User: The target is a bacterial DUF5615 domain-containing protein: MKLLADENIDKPIVARLRVDGHIVFYVAEIGPGLPDNKVIELSNKEEALLLTADKDFGELVFRQSLIMQGVILIRLAGLPSGYKAELVSKVIKEHI
The starting nanobody is: QVQLVESGGGLVQAGGSLRLACIASGRHVSNMPFAWFRQAPGKEREFVAAIAGSSRRTYYGESVKGRFTISRDNAKNTVYLQMNRLKPEDTAVYFCAAESDELYGSLFILDLDFWGQGTQVTVSS
How does it sit?

Model: Numbering each chain sequentially, the binder's CDR3 pairs backbone to backbone with the target strand from Val71 to Arg75, and its Leu110 nestles among target Leu76, Leu87, Val88 and Val91. CDR1 and CDR2 meet the target helix bearing Tyr83 and Glu86, while framework residues cover target Leu79. Structures and outcomes here are all computed, with nothing measured experimentally.

User: What happens with proline 33 to serine, arginine 57 to serine and phenylalanine 108 to isoleucine?

Model: The modelled interface improves greatly, making this candidate the parent sequence. Ser57 trades a salt bridge to target Glu86 for a hydrogen bond and removes a positive charge near target Arg16, plausibly easing repulsion. Ile108 keeps the strand pairing but leaves target Val91; Ser33 leaves target Leu87. No single replacement can be credited.

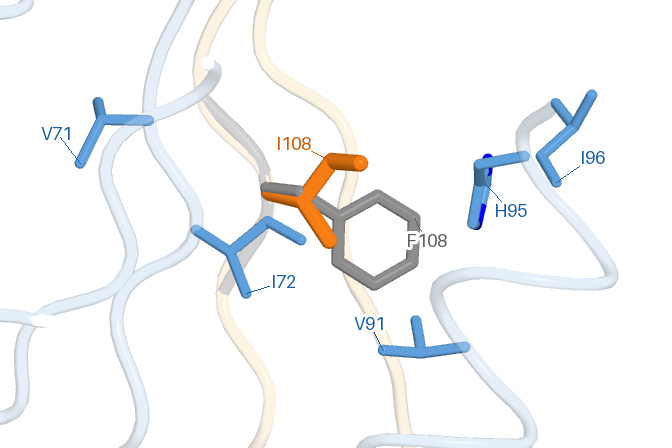
Phenylalanine 108 (gray) to isoleucine (orange), with target residues including Ile72, Val91 and His95 in blue. Each close-up shows one of several predicted models, with close polar atoms joined by dashes; the text follows the consensus of the predictions, so the two can differ.

User: Serine 55 to alanine, serine 57 to arginine and isoleucine 108 to arginine?

Model: This underperforms the parent in silico. Both serine hydrogen bonds to target Glu86 disappear, and Arg57 again approaches target Arg16. Arg108 gains a salt bridge to target Glu94 but leaves Ile72.

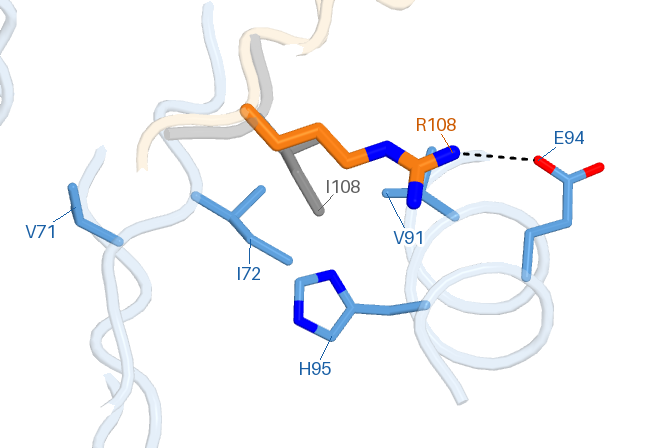
Isoleucine 108 to arginine, near target Ile72 and Glu94.

User: Serine 55 to aspartate, tyrosine 104 to leucine and leucine 112 to valine?

Model: The modelled interface deteriorates sharply. Asp55 puts negative charge beside target Glu86, replacing a hydrogen bond, while the smaller Leu104 and Val112 scarcely reach target Phe62 and Leu79, respectively.

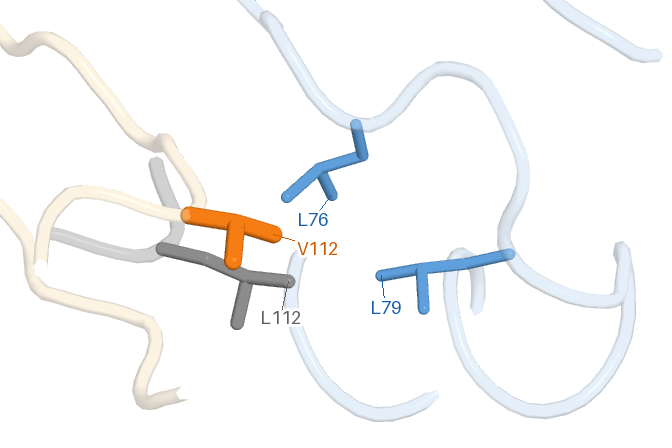
Leucine 112 to valine, near target Leu76 and Leu79.

User: Methionine 32 to valine, serine 106 to arginine and leucine 112 to proline?

Model: It underperforms badly in silico. Position 32 stays peripheral, and Arg106 adds a hydrogen bond to target Met68's backbone. Pro112 loses target Leu79, a plausible cost.

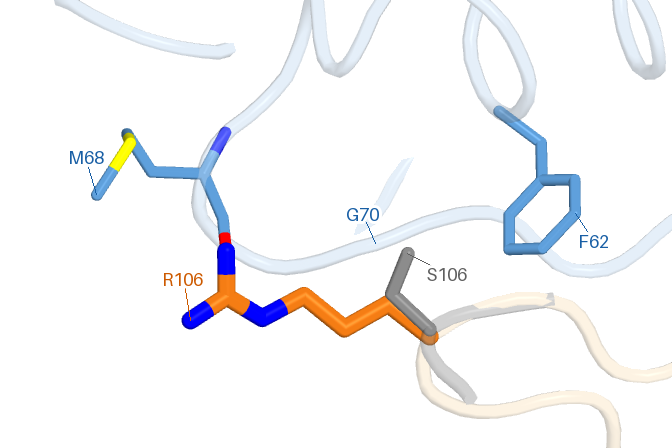
Serine 106 to arginine, near target Phe62 and Met68.

User: Alanine 52 to proline, tyrosine 59 to phenylalanine and serine 106 to phenylalanine?

Model: The modelled interface deteriorates steeply. Phe59 lacks the hydroxyl that bonded to target Glu86, but Pro52 gains packing on target Tyr83 and Glu86, and Phe106 keeps its strand pairing. These contacts hardly explain so large a drop.

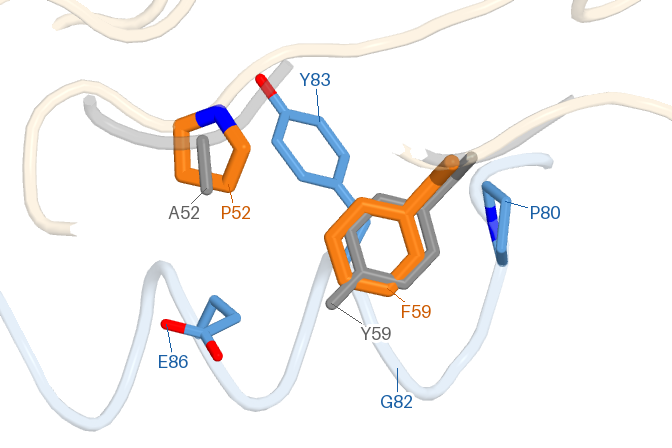
Tyrosine 59 to phenylalanine and alanine 52 to proline, near target Tyr83 and Glu86.

User: Alanine 52 to valine, aspartate 101 to alanine and leucine 103 to valine?

Model: This candidate outperforms the parent in silico and replaces it. Val52 now rests against target Tyr83 and Glu86, and Val103 against target His95. Ala101 gives up a hydrogen bond to that histidine but removes negative charge near target Glu94. Closer packing and less repulsion may both contribute.

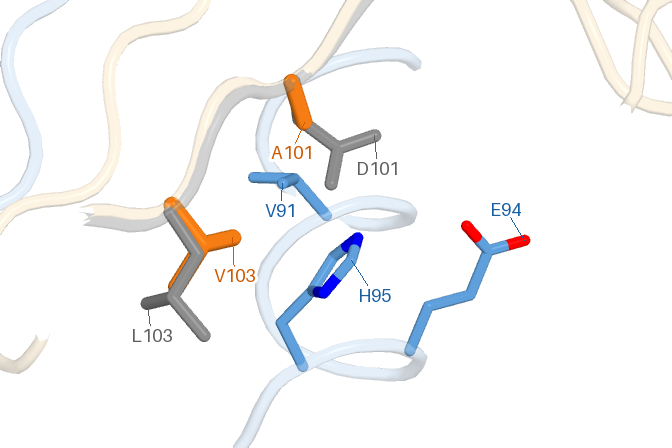
Aspartate 101 to alanine and leucine 103 to valine, near target Glu94 and His95.

User: Isoleucine 108 to valine, leucine 110 to histidine and leucine 112 to methionine?

Model: The modelled interface deteriorates markedly. Met112 retains target Leu79, but Val108 loses target Ile96. His110 loses target Val88 and brings a polar ring into a hydrophobic pocket, probably a poor match.

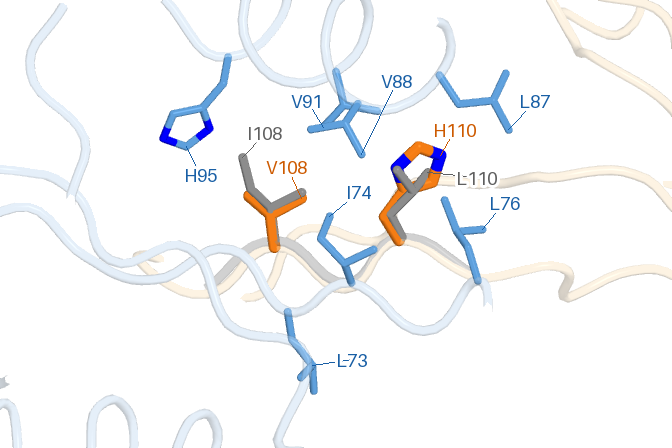
Leucine 110 to histidine and isoleucine 108 to valine, near target Leu76, Val88 and Val91.

User: Tyrosine 104 to aspartate, leucine 107 to aspartate and leucine 110 to tyrosine?

Model: In silico, this underperforms by a wide margin. Both aspartates still touch target Phe62, where shielding their charges from water is probably costly. Bulky Tyr110 loses target Val88, and binder Ser106 unpairs from target Val71.

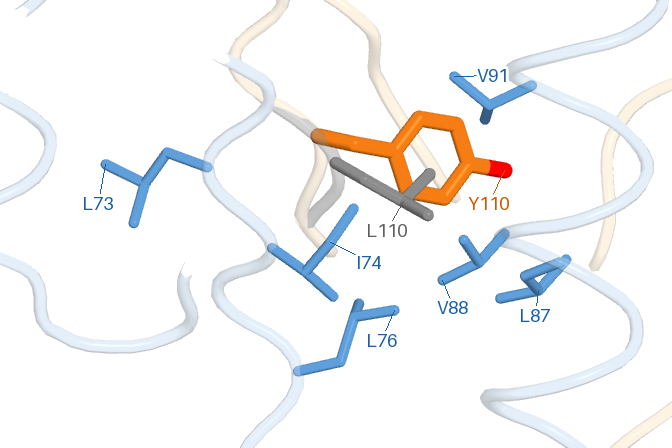
Leucine 110 to tyrosine, near target Ile74, Leu87 and Val88.

User: Serine 55 to valine, tyrosine 59 to aspartate and tyrosine 104 to histidine?

Model: The modelled interface deteriorates heavily. Positions 55 and 59 both lose hydrogen bonds to target Glu86. Asp59 only grazes target Gly82 and Tyr83, which the ring covered, and His104 largely leaves target Phe62.

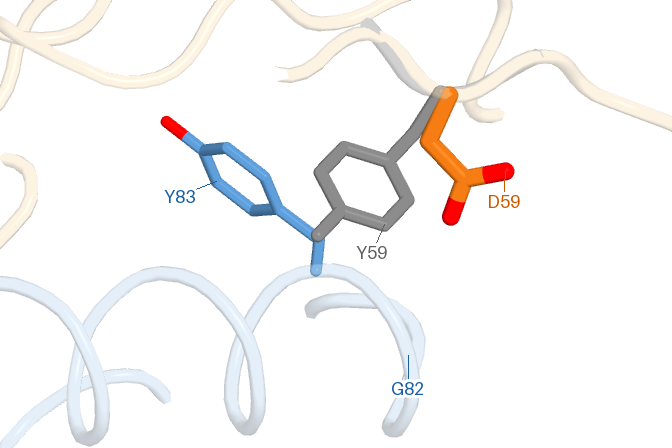
Tyrosine 59 to aspartate near target Gly82 and Tyr83, with the old binder overlaid on the new pose.

User: Asparagine 31 to valine and aspartate 111 to glutamate?

Model: The modelled interface holds steady, and the parent stays. Position 31 bonds to target Lys90 through its backbone, which valine preserves. Glu111 forms a salt bridge with target Arg75, without evident benefit.

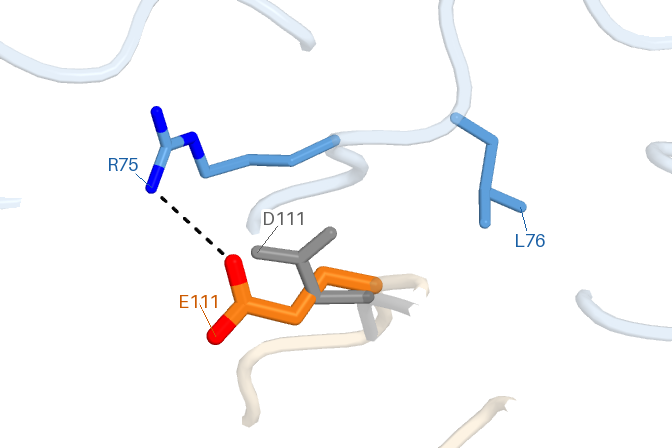
Aspartate 111 to glutamate, near target Arg75.

User: Glutamate 99 to methionine, leucine 107 to isoleucine and isoleucine 108 to phenylalanine?

Model: It underperforms in silico. Met99 adds target Leu76, Ile107 keeps its partners, and Phe108 adds target Val91 and His95. Binder Leu110 shifts from target Leu87 toward Ile74, perhaps through crowding, though the cause is unclear.

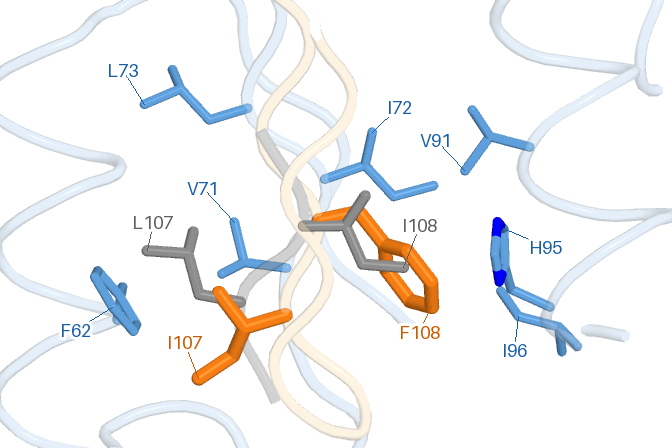
Isoleucine 108 to phenylalanine and leucine 107 to isoleucine, near target Phe62, Val91 and His95.

User: Phenylalanine 34 to aspartate and tyrosine 59 to phenylalanine?

Model: This matches the parent in silico and is not kept. Position 34 only brushes target Tyr83 either way. Phe59 loses hydrogen bonds to target Gly82 and Glu86 but still covers Tyr83. The hydroxyl seems dispensable, suggesting the earlier Phe59 candidate suffered from its other replacements.

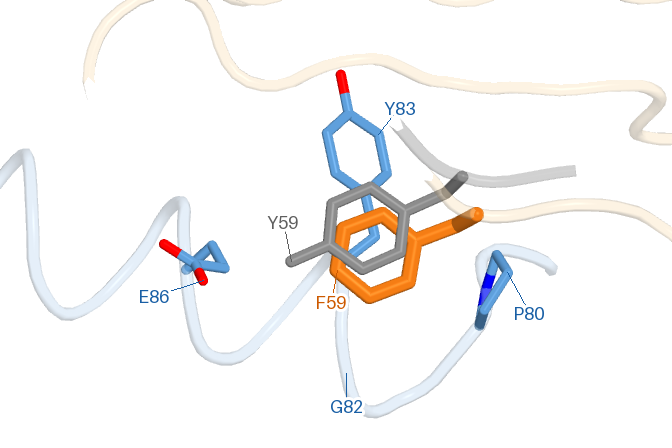
Tyrosine 59 to phenylalanine, near target Gly82, Tyr83 and Glu86.

User: Asparagine 31 to serine and leucine 110 to glycine?

Model: The modelled interface deteriorates severely. Backbone hydrogen bonds survive at both positions, but glycine abandons target Leu76, Leu87 and Val88. Since position 31 tolerated valine, the emptied pocket is the likelier cause.

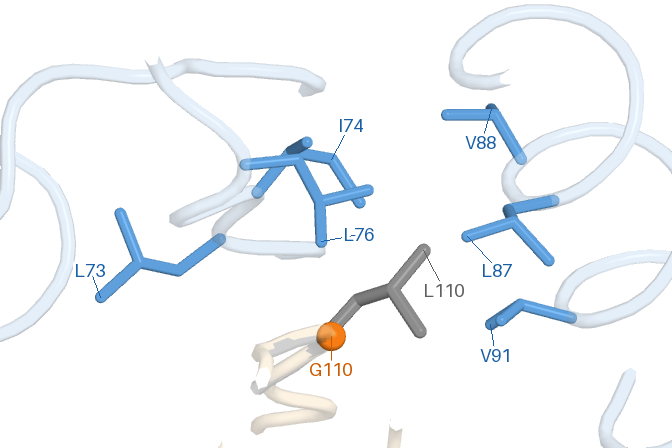
Leucine 110 to glycine, near target Leu76, Leu87 and Val88.

User: Alanine 101 to threonine, valine 103 to isoleucine and isoleucine 109 to threonine?

Model: Little changes in silico, so the parent remains. Thr101 gains target Val91, while Ile103 and Thr109 keep target His95 and Leu73, respectively. These positions appear tolerant.

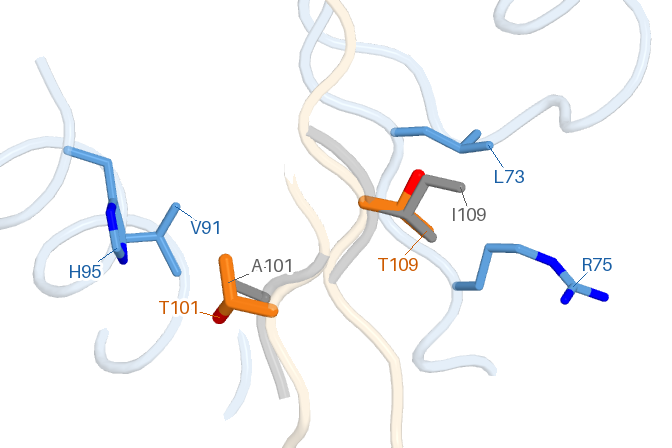
Isoleucine 109 to threonine and alanine 101 to threonine, near target Leu73 and Val91.

User: Tyrosine 59 to leucine and leucine 112 to tyrosine?

Model: The candidate greatly underperforms in silico. Leu59 loses tyrosine's ring and hydrogen bonds. Tyr112 reaches further, to target Tyr83 and Leu87, but may displace its neighbours: binder Phe47 leaves target Leu79, and binder Ser57 releases target Glu86.

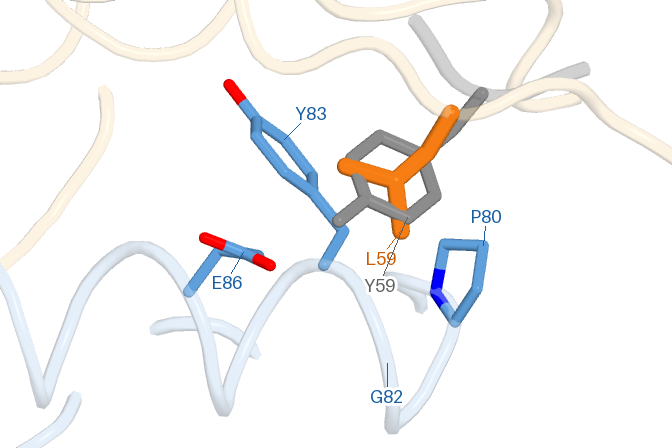
Tyrosine 59 to leucine, near target Pro80, Tyr83 and Glu86.

User: Glutamate 99 to isoleucine and isoleucine 109 to valine?

Model: The modelled interface improves, giving a new parent sequence. Glu99 packed only against target Leu87; Ile99 also meets Leu76, Leu79 and Tyr83, while Val109 mostly withdraws from target Leu73. Replacing a charge in this hydrophobic patch plausibly helps, although the Met99 candidate shows that doing so guarantees nothing.

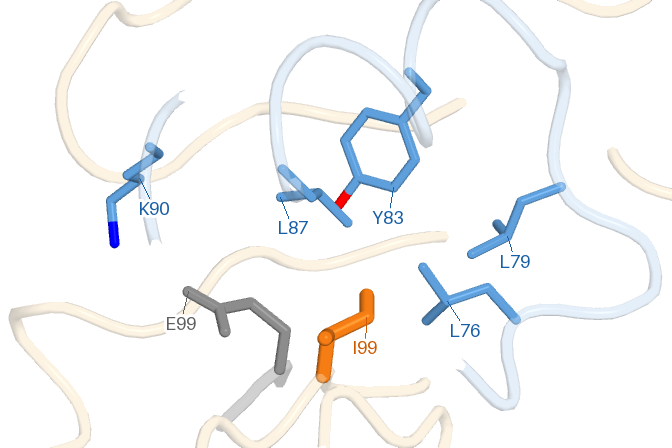
Glutamate 99 to isoleucine, near target Leu76, Leu79, Tyr83 and Leu87.

User: Aspartate 111 to glutamate and leucine 112 to isoleucine?

Model: The two designs are level in silico, and the parent stands. Glu111 still touches target Arg75 but loses the salt bridge. Ile112 preserves leucine's backbone bond to that arginine and its packing on target Leu79.

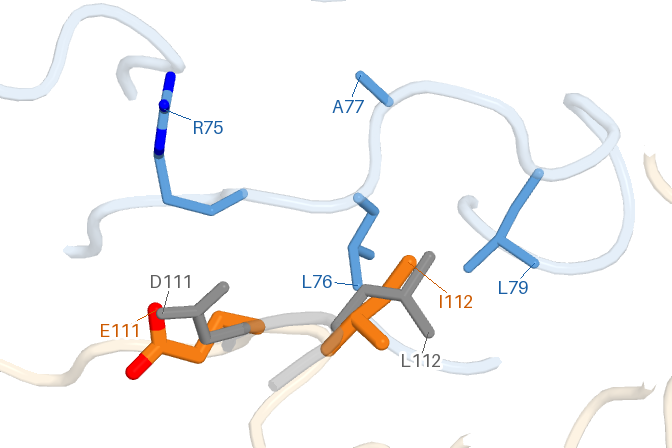
Leucine 112 to isoleucine and aspartate 111 to glutamate, near target Arg75 and Leu79.

User: Which design comes out best?

Model: The current parent, which far outperforms the start in silico and has a confidently predicted interface. It carries Ser33, Val52, Ser57, Ile99, Ala101, Val103, Ile108 and Val109.
Its sequence is: QVQLVESGGGLVQAGGSLRLACIASGRHVSNMSFAWFRQAPGKEREFVAAIVGSSRSTYYGESVKGRFTISRDNAKNTVYLQMNRLKPEDTAVYFCAAISAEVYGSLIVLDLDFWGQGTQVTVSS

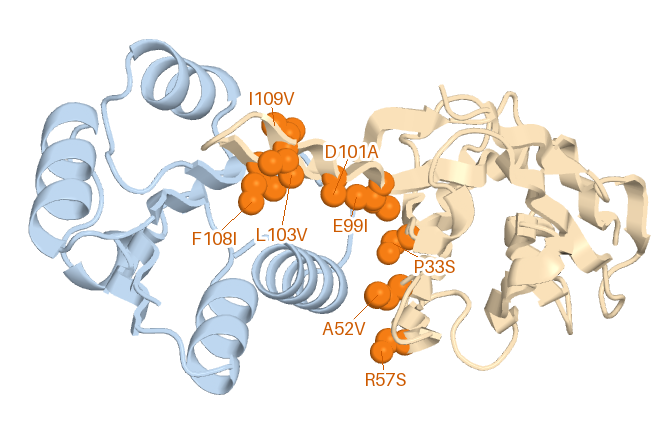
The final complex, with the target pale blue, the binder pale orange and changed side chains as orange spheres.

User: What does this target want from a binder?

Model: The predictions favor a CDR3 paired along target Val71 to Arg75, with well-fitted hydrophobic side chains: leucine at binder position 110, isoleucine at 99 and 108, and leucine or isoleucine at 112. Near target Phe62, they favor Tyr104 and Leu107. In CDR2, they favor Val52, an aromatic ring at 59 over target Tyr83, and serines at 55 and 57 bonding to target Glu86.

They disfavor like charges near target Arg16, Glu86 or Glu94, acids against target Phe62, and emptying or overfilling the sites around binder positions 110 and 112. Because replacements came in groups, each preference remains an inference.